Mutating a minibinder against a DUF4268 domain-containing protein

The target is a DUF4268 domain-containing protein from Chloroflexota, or possibly one domain of it: MPPRRVRISAGGARQRPARASGSLTIRDFLARVHEGVAARIGPALDGFETRQRFGYLQFFRGSPDVHYEVWAQRKTARVEIGLHFEGERDRNYEAAELLALRAPDVQAAIGPEYELEEWTPAWTRLHRSFDAPSLTPELAGEAAERVVALMRGLEPIIEQMELRR

The starting binder is a 75-residue miniprotein: MAKPRLTKEEFEELQSQISEDPTEEELDRVVKAFARKHGLTTSQLAEAVHEQGPEFRADGVLPRYLFYNLPDDDE

Modelled complex:
């Protein structure tokens, strides 16, 4: 699987996400996504921890090496949603191989739109991206809904295959 | 002209300059100062972080920032 190509914009000036009326900053967008997840997550998904850093928001149980992510990408004007494996290389690749063996179950659980990819020489992810020329409250709500659906669909598979061990 | 590689010590230096929840301003300042100190463009630093970050157990904020959020302004 090829790594995602970096898009390069010319110029020396830094771009900020406040380019459109009604657009949230990246930080405020991710905070709103977090609130939306909290409002939708039920007792079956208790025990998730959250980590927010500039540009991304993660949900995980135990180790953050296996986490769900919402990632705002200014250069590409997209938002990524996925399940990331960012632990030891061999474990990351093993997890990806196991998900590939369960591809019909994964597709049944979350739909056909997610791609399983390497990114960096050691990390793997099951993800998709959405156009986000503006970071709106409506998009934050949609992102929250999609992350919760991803958690609901994938957590049984993760447990069955012991991908967090 | 050599491919940019950092030693473990250099990578740890970079990571130590970034707080747990860095602002965009902090990331921009730290990354540009570090690149300058080591004679790298920000694109070269991004490549090194992408290739070596997981090896050094680095936090993922740098590869995400460098490739997807930092505007290129040095070449």
């Amino acid at each position: 699987m090829p790594p995602r190509r970096v898009r390069i914009s010319a110029g020396g000036a830094r771009q900020r996400p406040a380019r459109a009326s009604g657009s949230l900053t990246i930080r405020d967008f991710l905070a709103r996504v977090h609130e939306g997840v909290a409002a939708r997550i039920g007792p079956a998904l208790d025990g998730f921890e959250t980590r927010q850093r500039f540009g991304y928001l993660q949900f995980f149980r135990g180790s953050p090496d296996v986490h769900y992510e919402v990632w705002a990408q200014r250069k590409t004007a997209r938002v990524e949603i996925g399940l990331h494996f960012e632990g030891e290389r061999d474990r990351n690749y093993e997890a990806a191989e196991l998900l590939a063996l369960r591809a019909p179950d994964v597709q049944a659980a979350i739909g056909p739109e997610y791609e399983l990819e390497e990114w960096t020489p050691a990390w793997t992810r099951l993800h998709r991206s959405f156009d986000a020329p503006s970071l709106t409250p409506e998009l934050a709500g949609e992102a929250a809904e999609r992350v919760v659906a991803l958690m609901r669909g994938l957590e049984p598979i993760i447990e069955q295959m012991e991908l967090r061990r | 002209m050599a491919k940019p590689r950092l030693t473990k010590e250099e990578f740890e230096e970079l990571q130590s300059q970034i707080s747990e929840d860095p602002t965009e301003e902090e990331l921009d300042r730290v990354v540009k100062a570090f690149a300058r100190k080591h004679g790298l463009t920000t694109s070269q630093l991004a490549e090194a972080v992408h290739e070596q970050g997981p090896e050094f157990r680095a936090d993922g904020v740098l590869p995400r920032y460098l490739f997807y959020n930092l505007p290129d302004d040095d070449e």

All structures and binding effects here are computational predictions, and none was measured in an experiment.

What does V61A/Y65W do to the starting design, our first template? In binder helix 4, V61 rests against target R53 and Y56 and hydrogen bonds to Y56 through its backbone, while Y65 lies against target F54. The variant is predicted to bind far more weakly, with no reliable placement on the target. Alanine may leave a gap, or tryptophan may crowd F54.

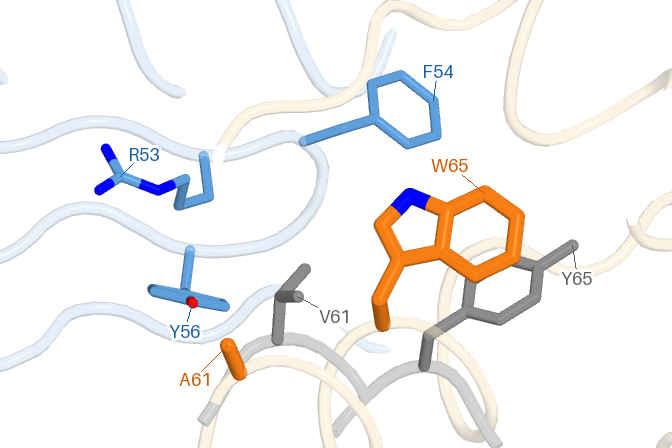
V61A/Y65W near target R53, F54 and Y56, with old side chains in gray, new ones in orange and target residues in blue. Each close-up shows one of several predicted models, with close polar atoms joined by dashes; some don't hold up in repeat predictions, and the text doesn't count them.

How does P63S/L66M fare, given that binder P63 packs against target W123 and L66 only grazes target K75? Predicted affinity decreases. M66 remains marginal, S63 finds no lasting partner, and the binder shifts, losing packing against target T120 and A122. Position 63 may need a nonpolar side chain to sit against the tryptophan.

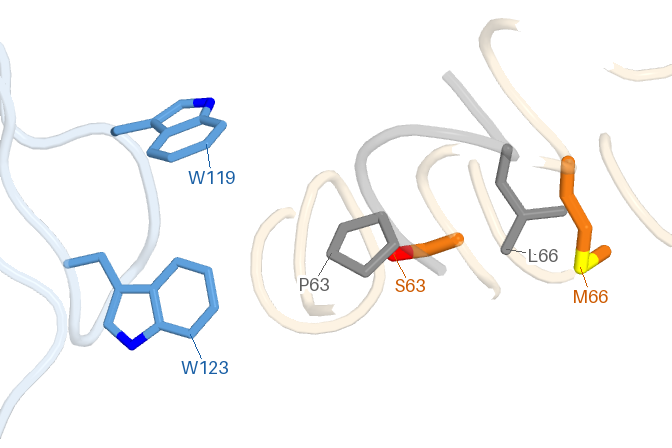
P63S/L66M with target W119 and W123.

Binder Y65 and N69 both touch target F54, and N69 also hydrogen bonds with target A72 and R74. What follows from Y65F/N69L? The predicted effect is strongly negative. The binder moves, neither new residue keeps a steady contact, and its Y68 loses backbone bonds to target R74 and K75, although its F67 reaches target W71. Leucine cannot form the hydrogen bonds of an amide, which is a plausible cause.

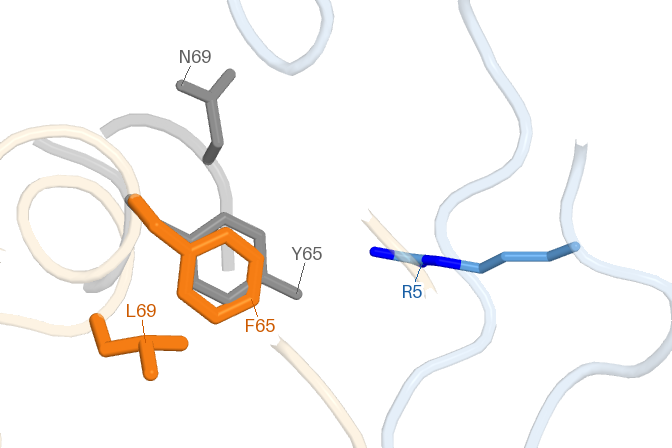
Y65F/N69L with target R5, the old binder superimposed on the new pose.

What about D21W/P22I, in a binder loop where D21 forms a salt bridge with target R27 and P22 brushes R27, R53 and F54? Predicted binding is much weaker. Both new side chains make only glancing contacts. The salt bridge disappears, as does the backbone bond from binder E20 to target R53. The added bulk apparently does not repay the loss of a charge pair and a rigid proline.

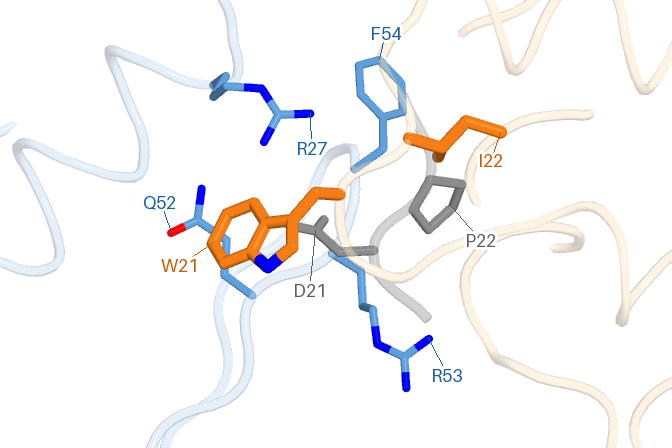
D21W/P22I beside target R27, Q52, R53 and F54.

D21S/F67K changes the same partner of target R27, along with binder F67, which lightly touches target K75. Which way does it go? Predicted affinity decreases sharply, and no dependable bound arrangement emerges. Losing the salt bridge could be responsible, as could placing a lysine near another lysine.

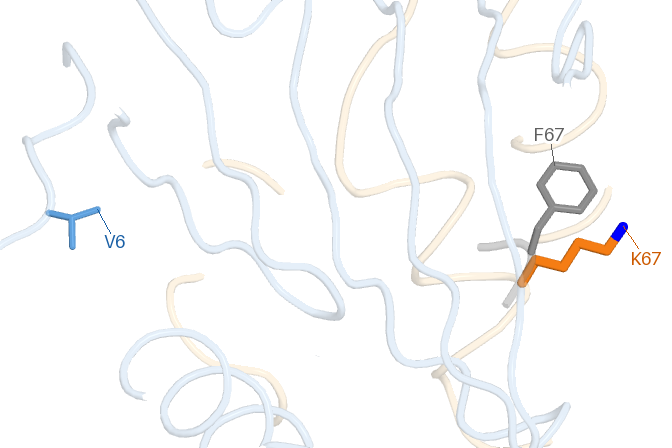
The F67K mutation with target V6.

What happens with E24T/R64M? Binder E24 forms salt bridges with target R16 and R74 and touches F54. Binder R64 lies against target Y56, W71 and W119, pairs with E69 and E86, and hydrogen bonds to H84. This variant is predicted to bind far more weakly, and its position is uncertain. Both mutations remove a charge, and methionine probably replaces only the nonpolar part of what arginine offers.

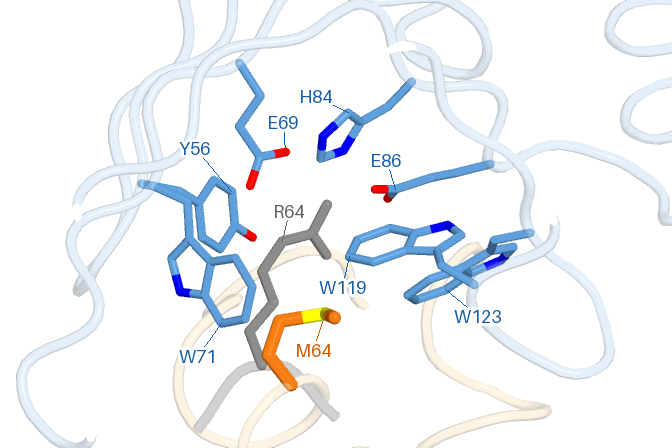
R64M among target Y56, E69, W71, H84, E86, W119 and W123.

E24D/D73S shortens the binder acid facing target R16 and R74 and replaces binder D73, which has no regular partner. What is the result? The predicted effect is large and negative, leaving no trustworthy model of the complex. Aspartate keeps the charge but may lack the reach to serve the arginines while lying against target F54.

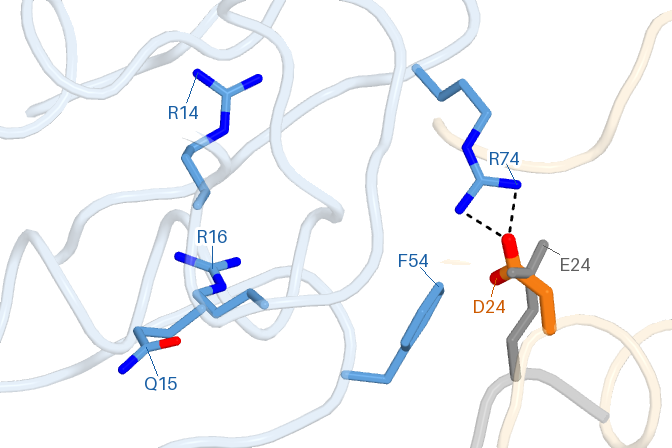
E24D near target R14, Q15, R16, F54 and R74.

How does R64N/L70F compare with the template, where binder R64 sits among the target's aromatic and acidic residues and the L70 backbone bonds to target K75? Predicted binding is far weaker, without a settled pose. Asparagine is polar but short and neutral, so the loss of the arginine's salt bridges is a likely contributor.

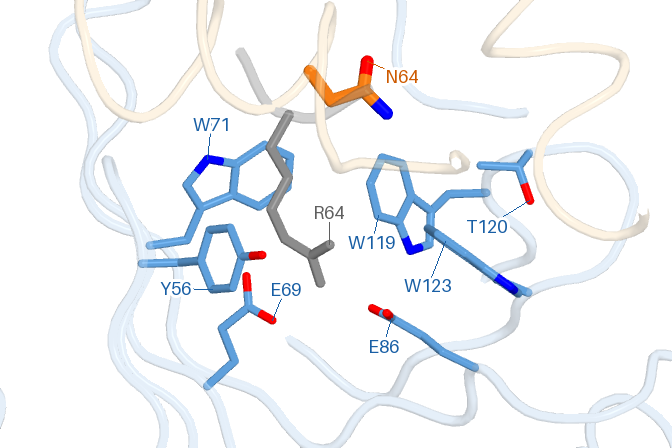
R64N superimposed on the earlier design's pose, with target Y56, E69, W71, E86 and W119 among the residues drawn.

And if E24D returns in E24D/D72H, which also replaces the binder aspartate paired with target K75? Predicted affinity decreases greatly, and the binder cannot be placed with confidence. Suspicion of E24D grows, although histidine at 72 would probably give up a salt bridge too.

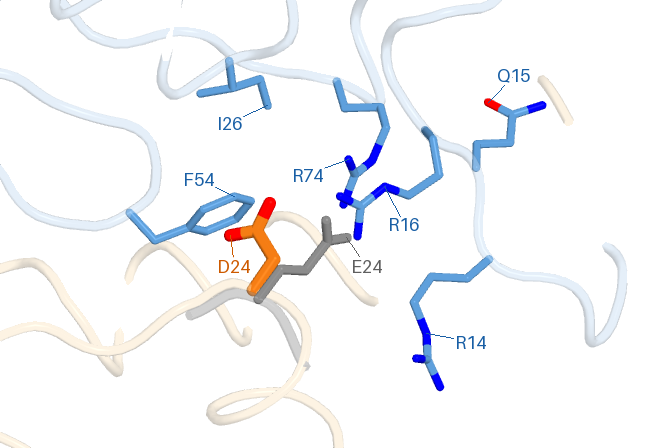
E24D overlaid on the earlier design's pose, with target R14, Q15, R16, I26, F54 and R74.

What does P63V/F67M do, with binder P63 against target W123 and F67 just reaching target K75? The variant is predicted to bind more tightly and becomes the template. V63 contacts target W119 as well as W123, while M67 stays peripheral. Some contacts lapse, including the hydrogen bond from binder D59 to target Y56. Valine may fit the tryptophans better, though its effect cannot be separated from that of F67M.

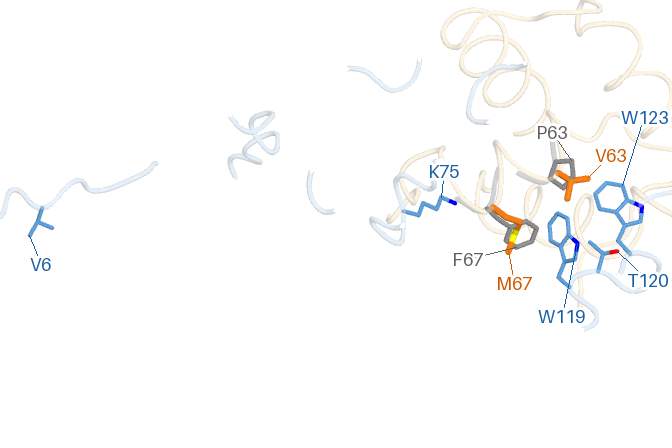
P63V/F67M with target V6, K75, W119, T120 and W123.

In this template, binder V63 touches target W119 and W123, and N69 touches target F54 and bonds to the A72 backbone. What comes of V63A/N69G? Predicted binding is much weaker. A63 retains only W123, G69 merely skims target K75, and binder Y68 loses its backbone bond to target R74. The smaller residues probably surrender packing and hydrogen bonding, and glycine may loosen the helix.

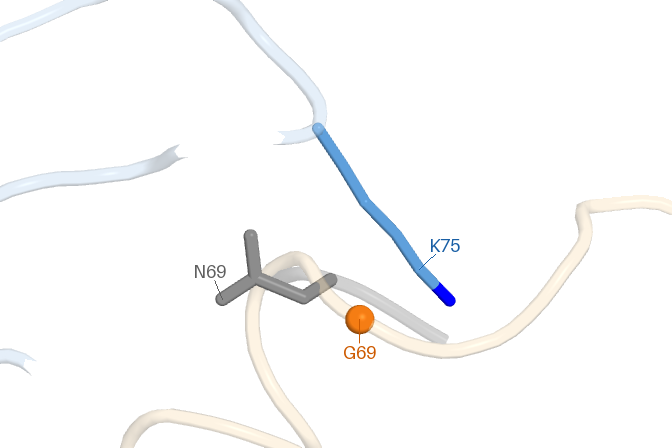
N69G with target K75, the old binder overlaid on the new pose.

Binder E24 and L27, in helix 2, both lean on target F54, and E24 pairs with target R74. How does E24D/L27P turn out? The predicted effect is strongly negative. P27 still meets F54, but D24 hardly does and has no salt bridge, while binder D28 takes over R74. The shorter acid and a proline within a helix are both plausible causes.

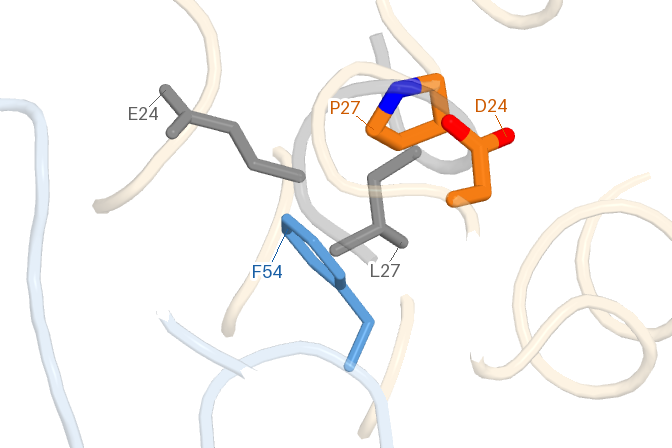
E24D/L27P at target F54, the old binder superimposed on the new pose.

What should we expect from E20Q/Y68K? The binder's E20 backbone bonds to target R53, while Y68 packs against target W71, Q73 and W119 and pairs backbone to backbone with R74 and K75. Predicted affinity decreases. Q20 preserves its bond, and K68 still touches W71 and Q73, but the W119 contact and the backbone pairing are gone. A positive charge may be unwelcome beside this basic target loop.

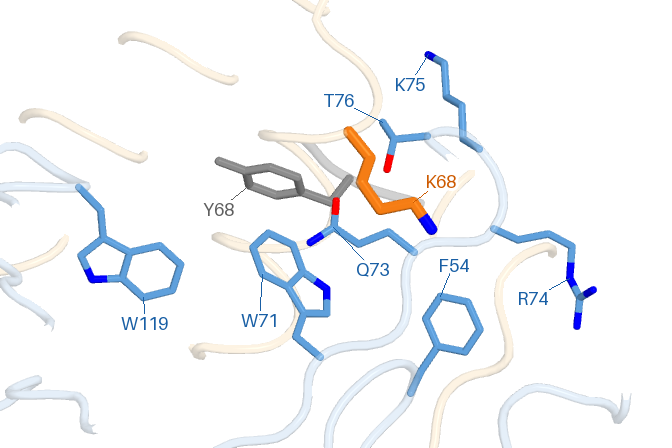
Y68K with target F54, W71, Q73, R74, K75, T76 and W119.

How do the larger side chains of P54Y/G60W fare, where binder P54 rests on target T120 and W123 and G60 grazes target Y56 and W123? The variant is predicted to bind much more weakly. W60 now occupies T120 and W123, Y54 meets target P121 and A122, and binder H50 loses its hold on target W119 and T120. The rings seem to displace existing contacts.

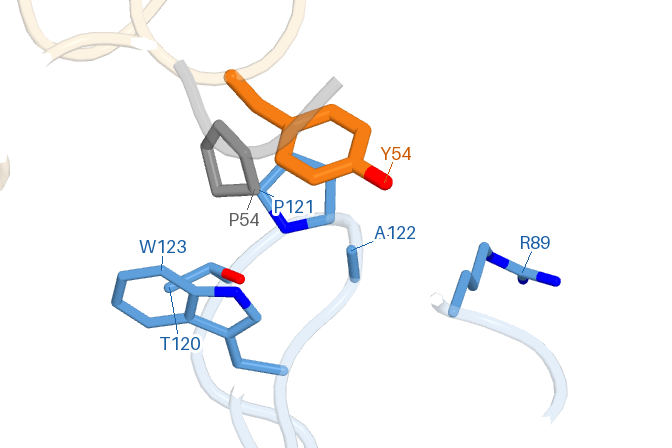
P54Y near target R89, T120, P121, A122 and W123.

E51K/R64L reverses a binder charge lying against target P121 and replaces the arginine paired with target E69 and E86. What is the effect? Predicted binding is far weaker, and no convincing pose is found. Leucine cannot pair with the acids, a shortcoming it shares with methionine and asparagine, though E51K may contribute.

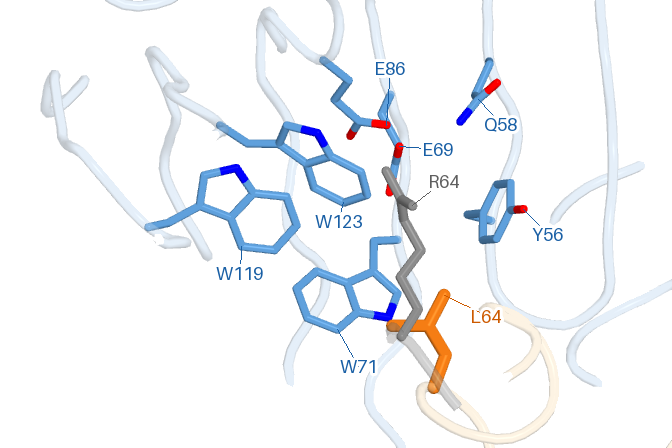
R64L among target Y56, Q58, E69, W71, E86, W119 and W123.

What about E20R/L27Y, given the backbone bond from binder E20 to target R53 and the packing of L27 against target F54? Predicted affinity decreases steeply, with the binder's placement unresolved. The new arginine might be repelled by R53, or tyrosine might be too large for the leucine's place.

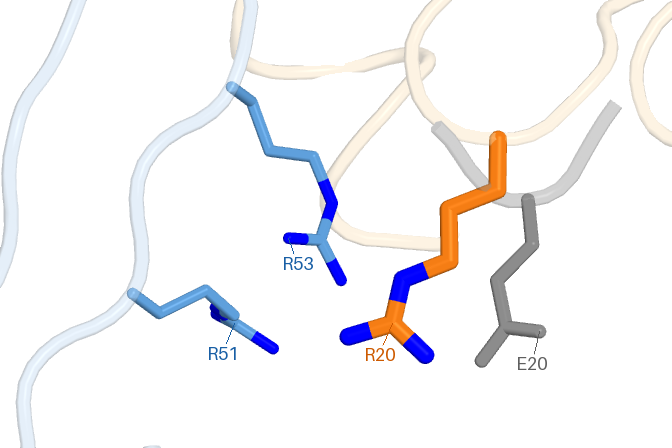
E20R overlaid on the earlier design's pose, with target R51 and R53.

Binder R57 has no consistent target contact, whereas Y68 lies against target W71, Q73 and W119 and bonds to the R74 and K75 backbone. Where does R57G/Y68E lead? The predicted effect is positive, and this variant becomes the template. E68 gives up W119 but keeps the other contacts and adds a hydrogen bond to target T76, while binder M67 settles against W71. The contrast with lysine suggests that an acid suits this basic loop, though G57, still without a partner, may also matter.

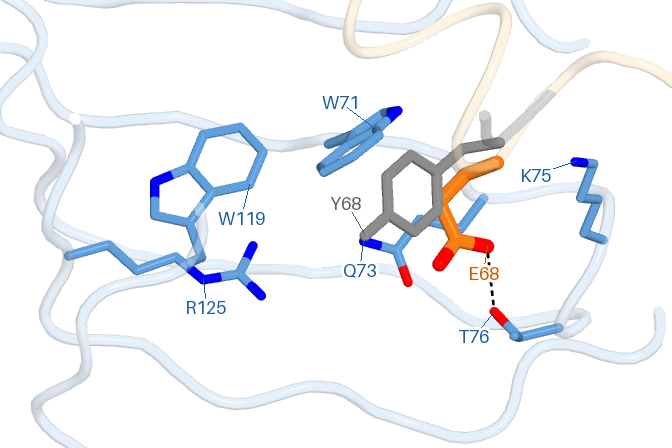
Y68E with target W71, Q73, K75, T76, W119 and R125.

What does P54Y/E55Y do in binder helix 3, where P54 contacts target T120 and W123 and E55 just brushes target A122? The variant is predicted to bind more weakly. Y55 finds target T120 and P121, but Y54 has no stable contact, and binder M67 leaves target W71. As before, tyrosine may be a poor substitute for the compact proline.

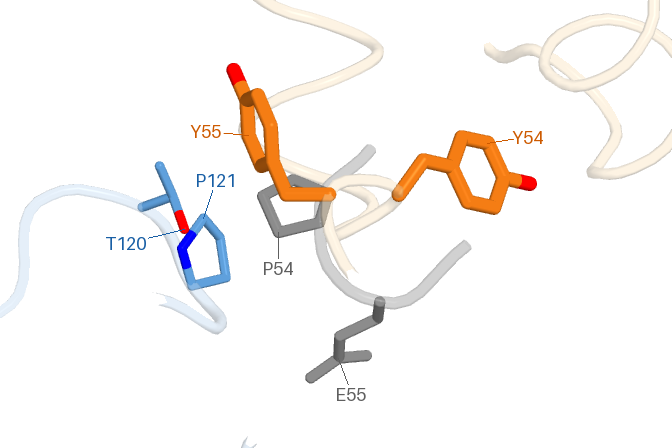
P54Y/E55Y with target T120 and P121, the old binder superimposed on the new pose.

The best design overall carries R57G/P63V/F67M/Y68E, has a confidently modelled interface, and is predicted to bind far more tightly than the start: MAKPRLTKEEFEELQSQISEDPTEEELDRVVKAFARKHGLTTSQLAEAVHEQGPEFGADGVLVRYLMENLPDDDE

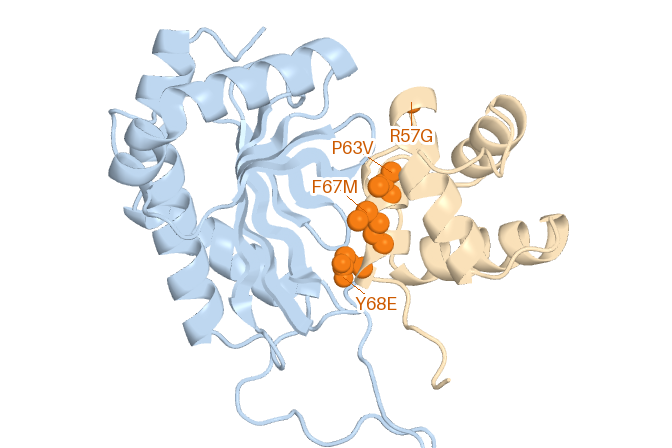
The final complex, with the target in pale blue, the binder in pale orange and side chains that differ from the start as orange spheres.

The predictions favor a binder that presents helix 4 to the target's aromatic residues while matching the charges around them. Arginine at binder position 64 does both, lying against target Y56, W71 and W119 and pairing with E69 and E86. Nearby, the favored binder residues are valine at 63 against target W123, methionine at 67 against W71 and W119, glutamate at 68 along the loop from R74 to T76, and asparagine at 69 to bond with the A72 backbone.

Around this center, the predictions favor keeping binder E24, L27 and Y65 against target F54, binder V61 against target R53 and Y56, and binder H50 and P54 against target T120. Acids at binder positions 24, 59 and 72 pair with target R74, R53 and K75, respectively.

They disfavor replacing binder R64 or N69, shortening E24, or introducing a very small residue at 63, lysine at 67 or 68, or large rings at 21, 54 or 60. Every variant carries two mutations, so each of these single-position preferences is an inference, best supported where several variants agree, as at positions 24 and 64.